Mutating a nanobody against a DUF402 protein

The target is a DUF402 domain-containing protein from Bacillales.

Target sequence: MLKRKYGSRYDWKRILKRSYVERYIVSPEFEGYVTLFRMHTVSAPLHKTYEGKSVCIADEGFSWMQHFPTGKRYSVTTVFNGDNEIVQWYIDICSENGYCETNGPWMDDMFLDLIVLPTENSGE

Starting nanobody, numbered sequentially along the chain: QVQLQESGGGLVQAGGSLRLSCAASGSISSLDLMTWYRQAPGKQREWVATMFFEDLIFYASSVEGRFTLSRDNAKNTVYLQMNSLKPEDTAVYYCNLYRGISSYWGQGTQVTVSS

All structures and binding outcomes here are computed predictions, with no experiment behind them.

The first mutant carries Tyr98Lys, in the nanobody's CDR3, and computed binding goes up. The tyrosine rests against the target's Ile86 and Trp89, while the lysine keeps only Ile86. Lysine's long hydrocarbon stem can still cover a nonpolar neighbour, so an aromatic ring seems unnecessary here, although the contacts do not explain the gain. This mutant becomes the current lead.

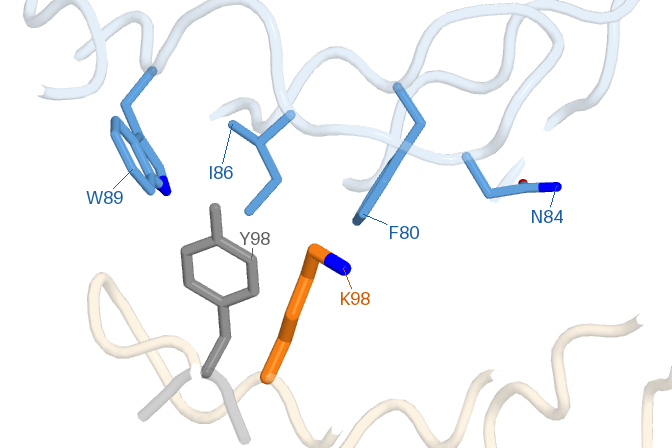
Tyr98Lys near the target's Ile86 and Trp89, with the old side chain in gray, the new one in orange and target residues in blue. Throughout, dashed lines are the polar contacts of just the one model drawn; the text goes by what most predictions agree on, which may be fewer bonds.

With Asp55Phe, in CDR2, computed binding goes down sharply. The aspartate forms a salt bridge with the target's Arg23, and once it is replaced the model cannot place the nanobody reliably. Phenylalanine is bulky and has no negative charge to offer the arginine, and either property could be responsible. The current lead keeps Asp55.

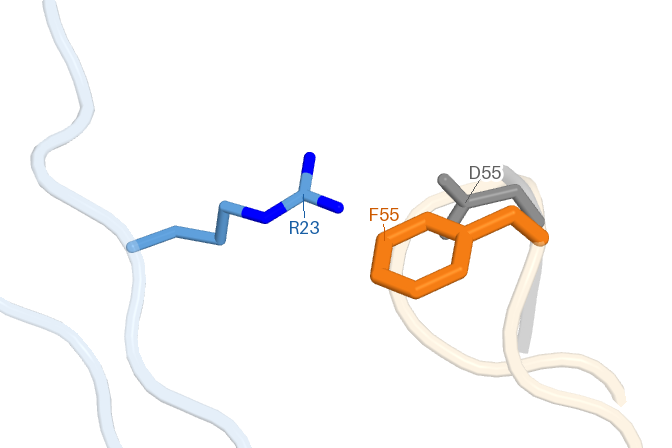
Asp55Phe beside the target's Arg23.

Leu31Trp, in CDR1, also sends computed binding far down. The leucine nestles against the target's Ile25 and Phe30, whereas the mutant has no dependable binding position. Both side chains are hydrophobic, which suggests that the large, rigid indole ring simply does not fit. The mutation is dropped.

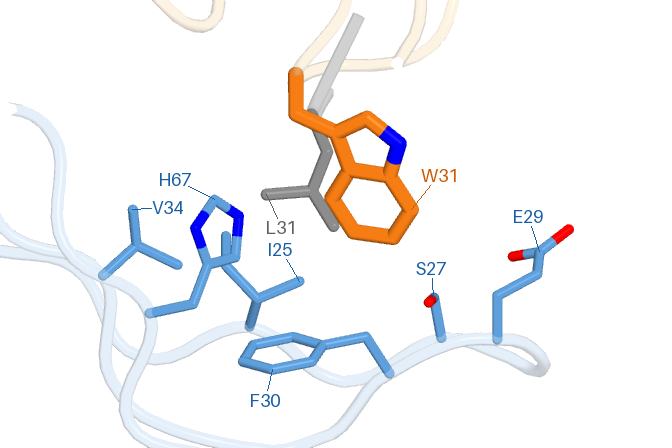
Leu31Trp with the target's Ile25, Phe30 and Val34.

Computed binding goes down with Leu31Ile, though less steeply. Isoleucine still touches the target's Phe30 but loses leucine's contact with Ile25. The two residues have the same atoms, with isoleucine branching closer to the backbone, so this site appears to be sensitive to shape as well as size. Leu31 stays.

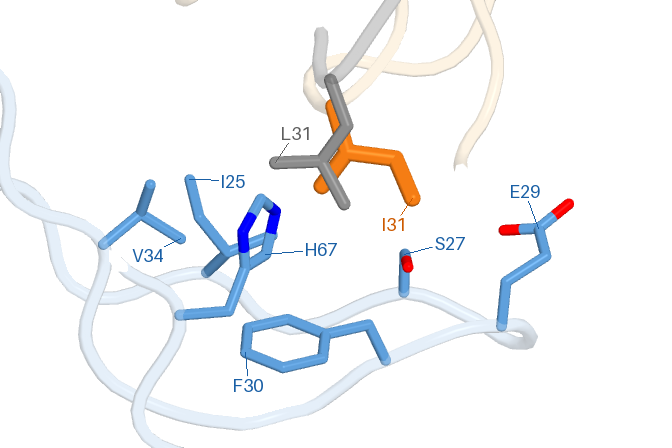
Leu31Ile with the target's Ile25 and Phe30.

The next mutant has Phe52Gly, in CDR2, and computed binding goes down by a wide margin. In the current lead, the phenylalanine lies on a hydrophobic patch formed by the target's Leu36, Met65 and Phe80. With glycine, no convincing complex emerges. Removing the side chain probably leaves that patch uncovered and may also loosen the loop, so the ring is retained.

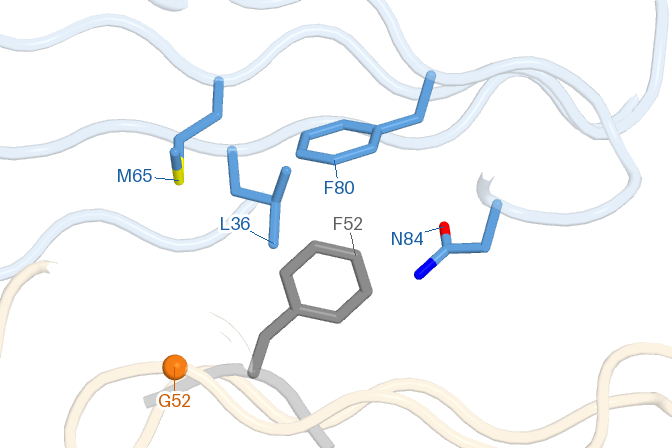
Phe52Gly at the target's Leu36, Met65 and Phe80.

One position along, Phe53Leu leaves computed binding about level. The phenylalanine touches Val21, Arg23, Val34, Leu36 and Met65 on the target. Leucine holds on to Arg23, Val34 and Met65 and gives up Val21 and Leu36. A smaller nonpolar side chain apparently covers enough of this surface, a reminder that lost contacts need not cost anything. With nothing gained, the current lead is unchanged.

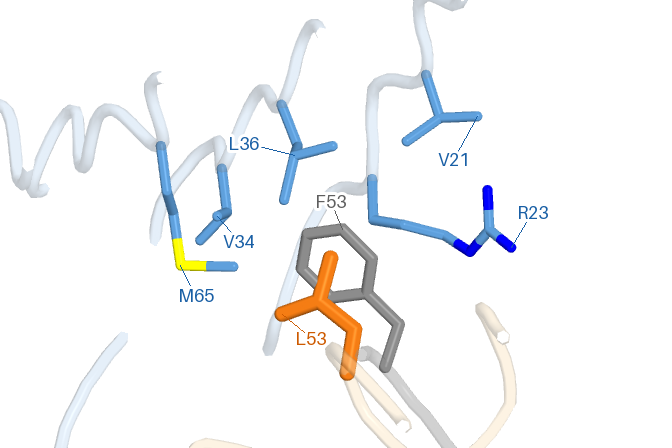
Phe53Leu among the target's Val21, Arg23, Val34, Leu36 and Met65.

Back in CDR1, Leu31Phe makes computed binding go down heavily. Leucine's fit against the target's Ile25 and Phe30 gives way to an uncertain placement of the whole nanobody. Pairing a ring with the target's Phe30 might look attractive, but even an aromatic smaller than tryptophan seems too broad or too stiff for the space. The mutant is set aside.

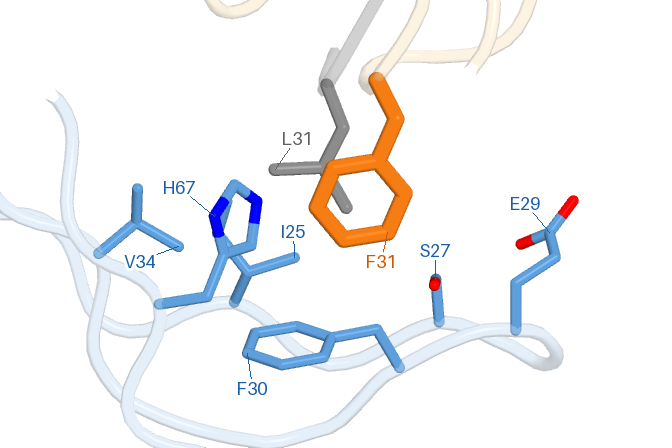
Leu31Phe next to the target's Ile25 and Phe30.

For Leu31Arg, computed binding again goes a long way down. The model finds no trustworthy arrangement to replace the one in which leucine meets the target's Ile25 and Phe30. Arginine is flexible, but it is also long and charged, and burying a charge among nonpolar groups is costly. Taken together, these substitutions suggest a preference for leucine's particular nonpolar shape, and the current lead keeps it.

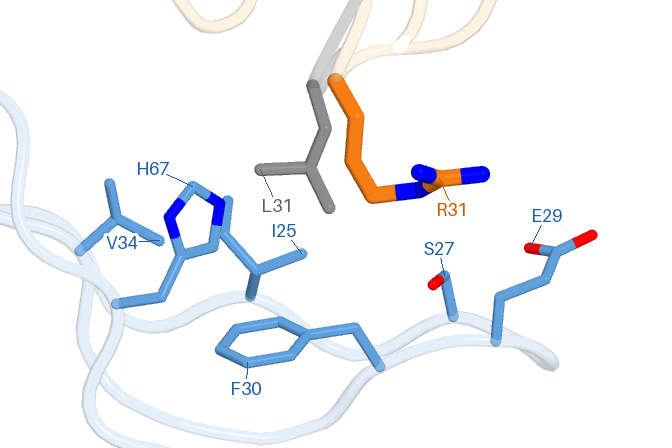
Leu31Arg with the target's Ile25, Glu29 and Phe30.

Lys98Gly changes CDR3, and computed binding goes down steeply. The lysine leans on the target's Ile86, while glycine makes no lasting contact with the target. Elsewhere, the nanobody's Phe53 loses touch with the target's Val21. Tyrosine and lysine both reach Ile86 and both fare better than glycine, so position 98 probably needs a side chain long enough to span that gap. Lys98 remains.

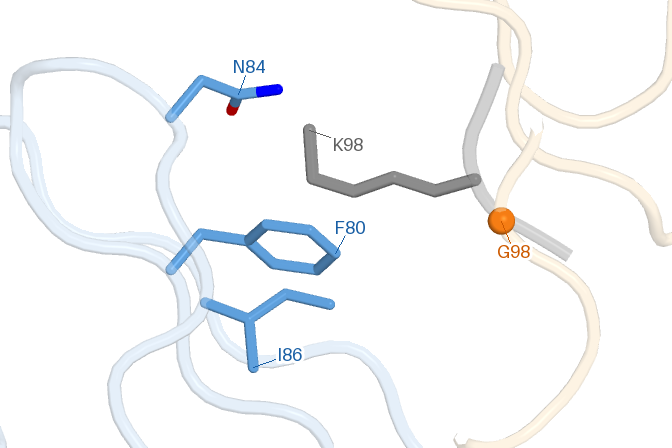
Lys98Gly near the target's Phe80, Asn84 and Ile86.

When the mutation is Phe52Asp, computed binding goes down drastically. The ring's contacts with the target's Leu36, Met65 and Phe80 give way to a complex too uncertain to interpret. Aspartate is short and charged, a poor match for that oily surface. As with glycine, the likely problem is the loss of a large hydrophobic side chain, and Phe52 is kept.

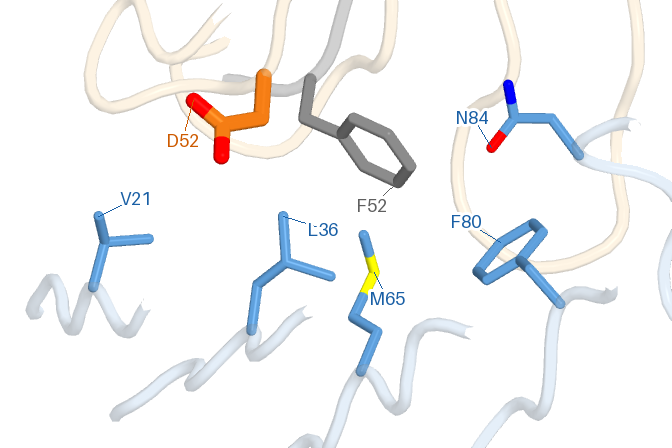
Phe52Asp facing the target's Leu36, Met65 and Phe80.

Asp55Tyr takes computed binding far down. The salt bridge to the target's Arg23 is no longer possible, and the nanobody does not settle into a credible position. Tyrosine's hydroxyl can form hydrogen bonds, but a neutral group at the end of a large ring appears to be no substitute for a compact carboxylate. The mutation is not carried forward.

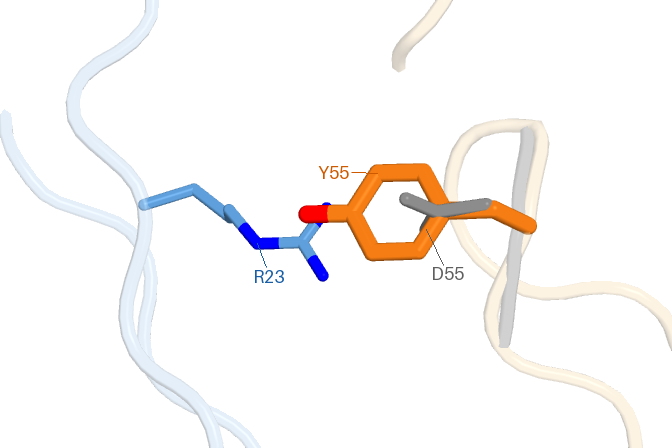
Asp55Tyr beside the target's Arg23, with the mutant laid onto the earlier design's pose.

With Leu56Ile, also in CDR2, computed binding goes up. Both side chains touch the target's Val21, and the only change in contacts is that the nanobody's Phe53 no longer reaches the target's Met65, which does not account for the improvement. Branching near the backbone may steady the loop or sit more neatly on the valine. The swap that hurts at position 31 thus helps here, and this mutant, with Lys98 and Ile56, becomes the current lead.

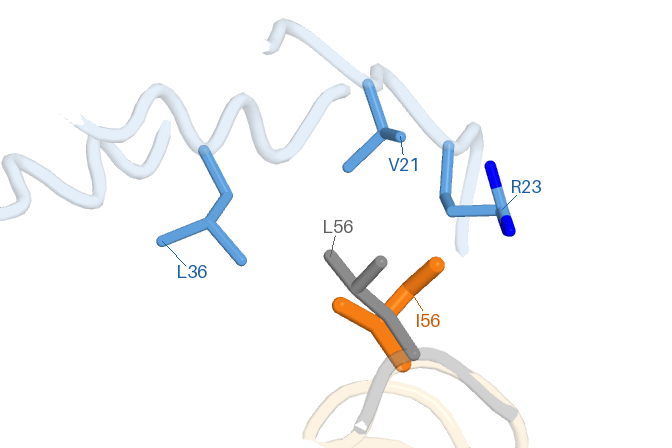
Leu56Ile with the target's Val21, Arg23 and Leu36.

Computed binding goes down sharply with Asp55Trp. The tryptophan lies against the target's Arg23, replacing the salt bridge with simple packing. The nanobody's Phe53 meanwhile loses Arg23 and regains the target's Met65. All the aromatic replacements for Asp55 fare badly, which points to the charge pair as important, although they cannot separate lost charge from added bulk. The aspartate stays.

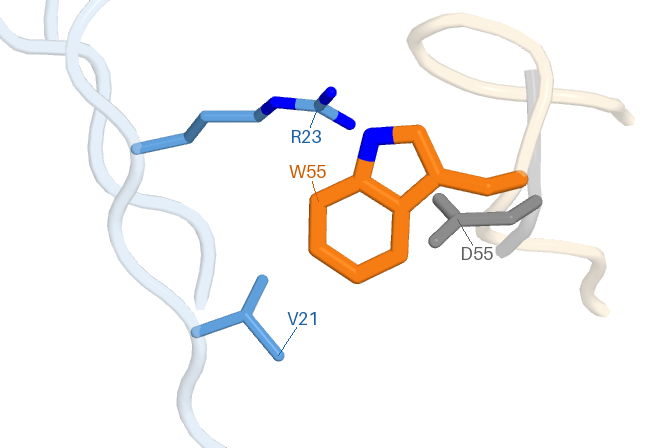
Asp55Trp with the target's Val21 and Arg23.

Phe53Leu, now made alongside Ile56, again leaves computed binding essentially unchanged. Leucine keeps the target's Arg23 and Val34, drops Val21 and Leu36, and picks up Met65. In addition, the nanobody's Leu31 comes to touch the target's Glu29, and its Ile56 reaches the target's Arg23. The same result in both backgrounds supports the idea that position 53 accepts either hydrophobic residue. The current lead continues with phenylalanine.

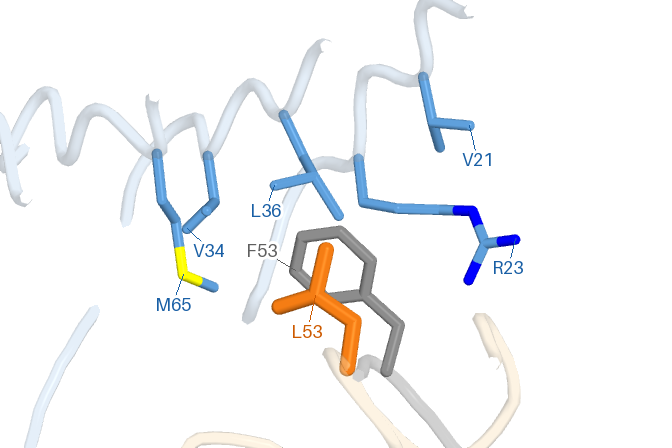
Phe53Leu with the target's Val21, Arg23, Val34, Leu36 and Met65.

Ile56Met makes computed binding go down. Methionine touches the target's Val21 just as isoleucine does, and the nanobody's framework residue Tyr37 even gains hydrogen bonds to the backbone of the target's Asp83 and Asn84. The contacts therefore do not explain the decline. Since isoleucine does better than both leucine and methionine, its more rigid, beta-branched shape may be what matters. Ile56 is retained.

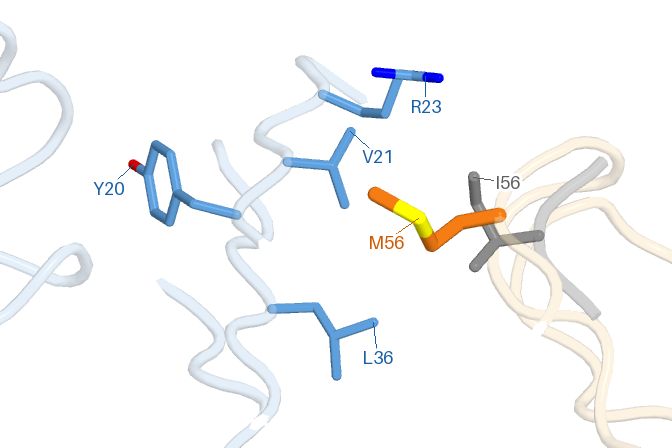
Ile56Met near the target's Val21, Arg23 and Leu36.

With Leu33Val, in CDR1, computed binding goes up. The leucine touches the target's Met65 and Phe80, and the shorter valine keeps only Phe80. Elsewhere, the nanobody's Leu31 adds the target's Val34 to its neighbours, and its Tyr37 forms hydrogen bonds to the backbone of the target's Asp83 and Asn84. Trimming the side chain may let the surrounding surfaces settle closer together. The Tyr37 bonds are unlikely to be the whole explanation, because they also appear with Ile56Met. This mutant becomes the current lead.

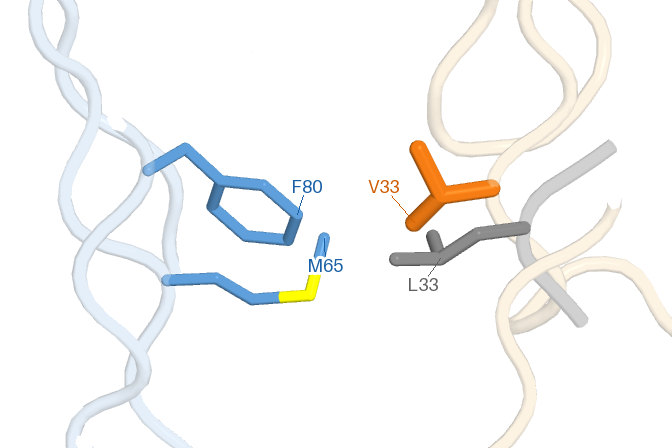
Leu33Val against the target's Met65 and Phe80.

The best design overall combines Leu33Val, Leu56Ile and Tyr98Lys. Its computed binding is far above that of the starting nanobody, and its interface is predicted with confidence.

Final sequence: QVQLQESGGGLVQAGGSLRLSCAASGSISSLDVMTWYRQAPGKQREWVATMFFEDIIFYASSVEGRFTLSRDNAKNTVYLQMNSLKPEDTAVYYCNLKRGISSYWGQGTQVTVSS

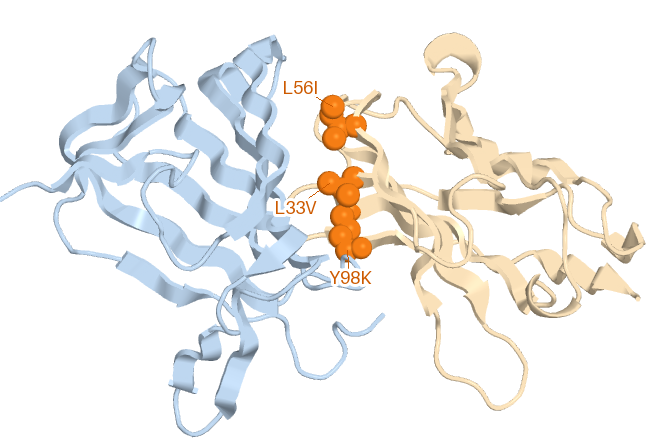
The whole final complex, with the target in pale blue, the nanobody in pale orange and the side chains that differ from the start as orange spheres.

Against this target, the predictions favor a binder that covers the hydrophobic face of the strands with closely fitted side chains. That means leucine at nanobody position 31 for the target's Ile25, Phe30 and Val34, and a large hydrophobic residue, here phenylalanine, at 52 for the target's Leu36, Met65 and Phe80. Position 53 can be phenylalanine or leucine. Compact, beta-branched residues are preferred at 33 and 56, with valine on the target's Phe80 and isoleucine on its Val21.

Among polar residues, the predictions favor aspartate at 55, paired with the target's Arg23, and lysine at 98, which in the final model lies along the target's Ile86 and hydrogen bonds to the backbone of Asn84. The nanobody's framework residues Tyr37, Arg45 and Trp47 also engage the target's loop from Asp83 to Glu85, though no mutant tests their importance. The changes to avoid are aromatics, arginine or isoleucine at 31, glycine or aspartate at 52, aromatics at 55, methionine at 56 and glycine at 98.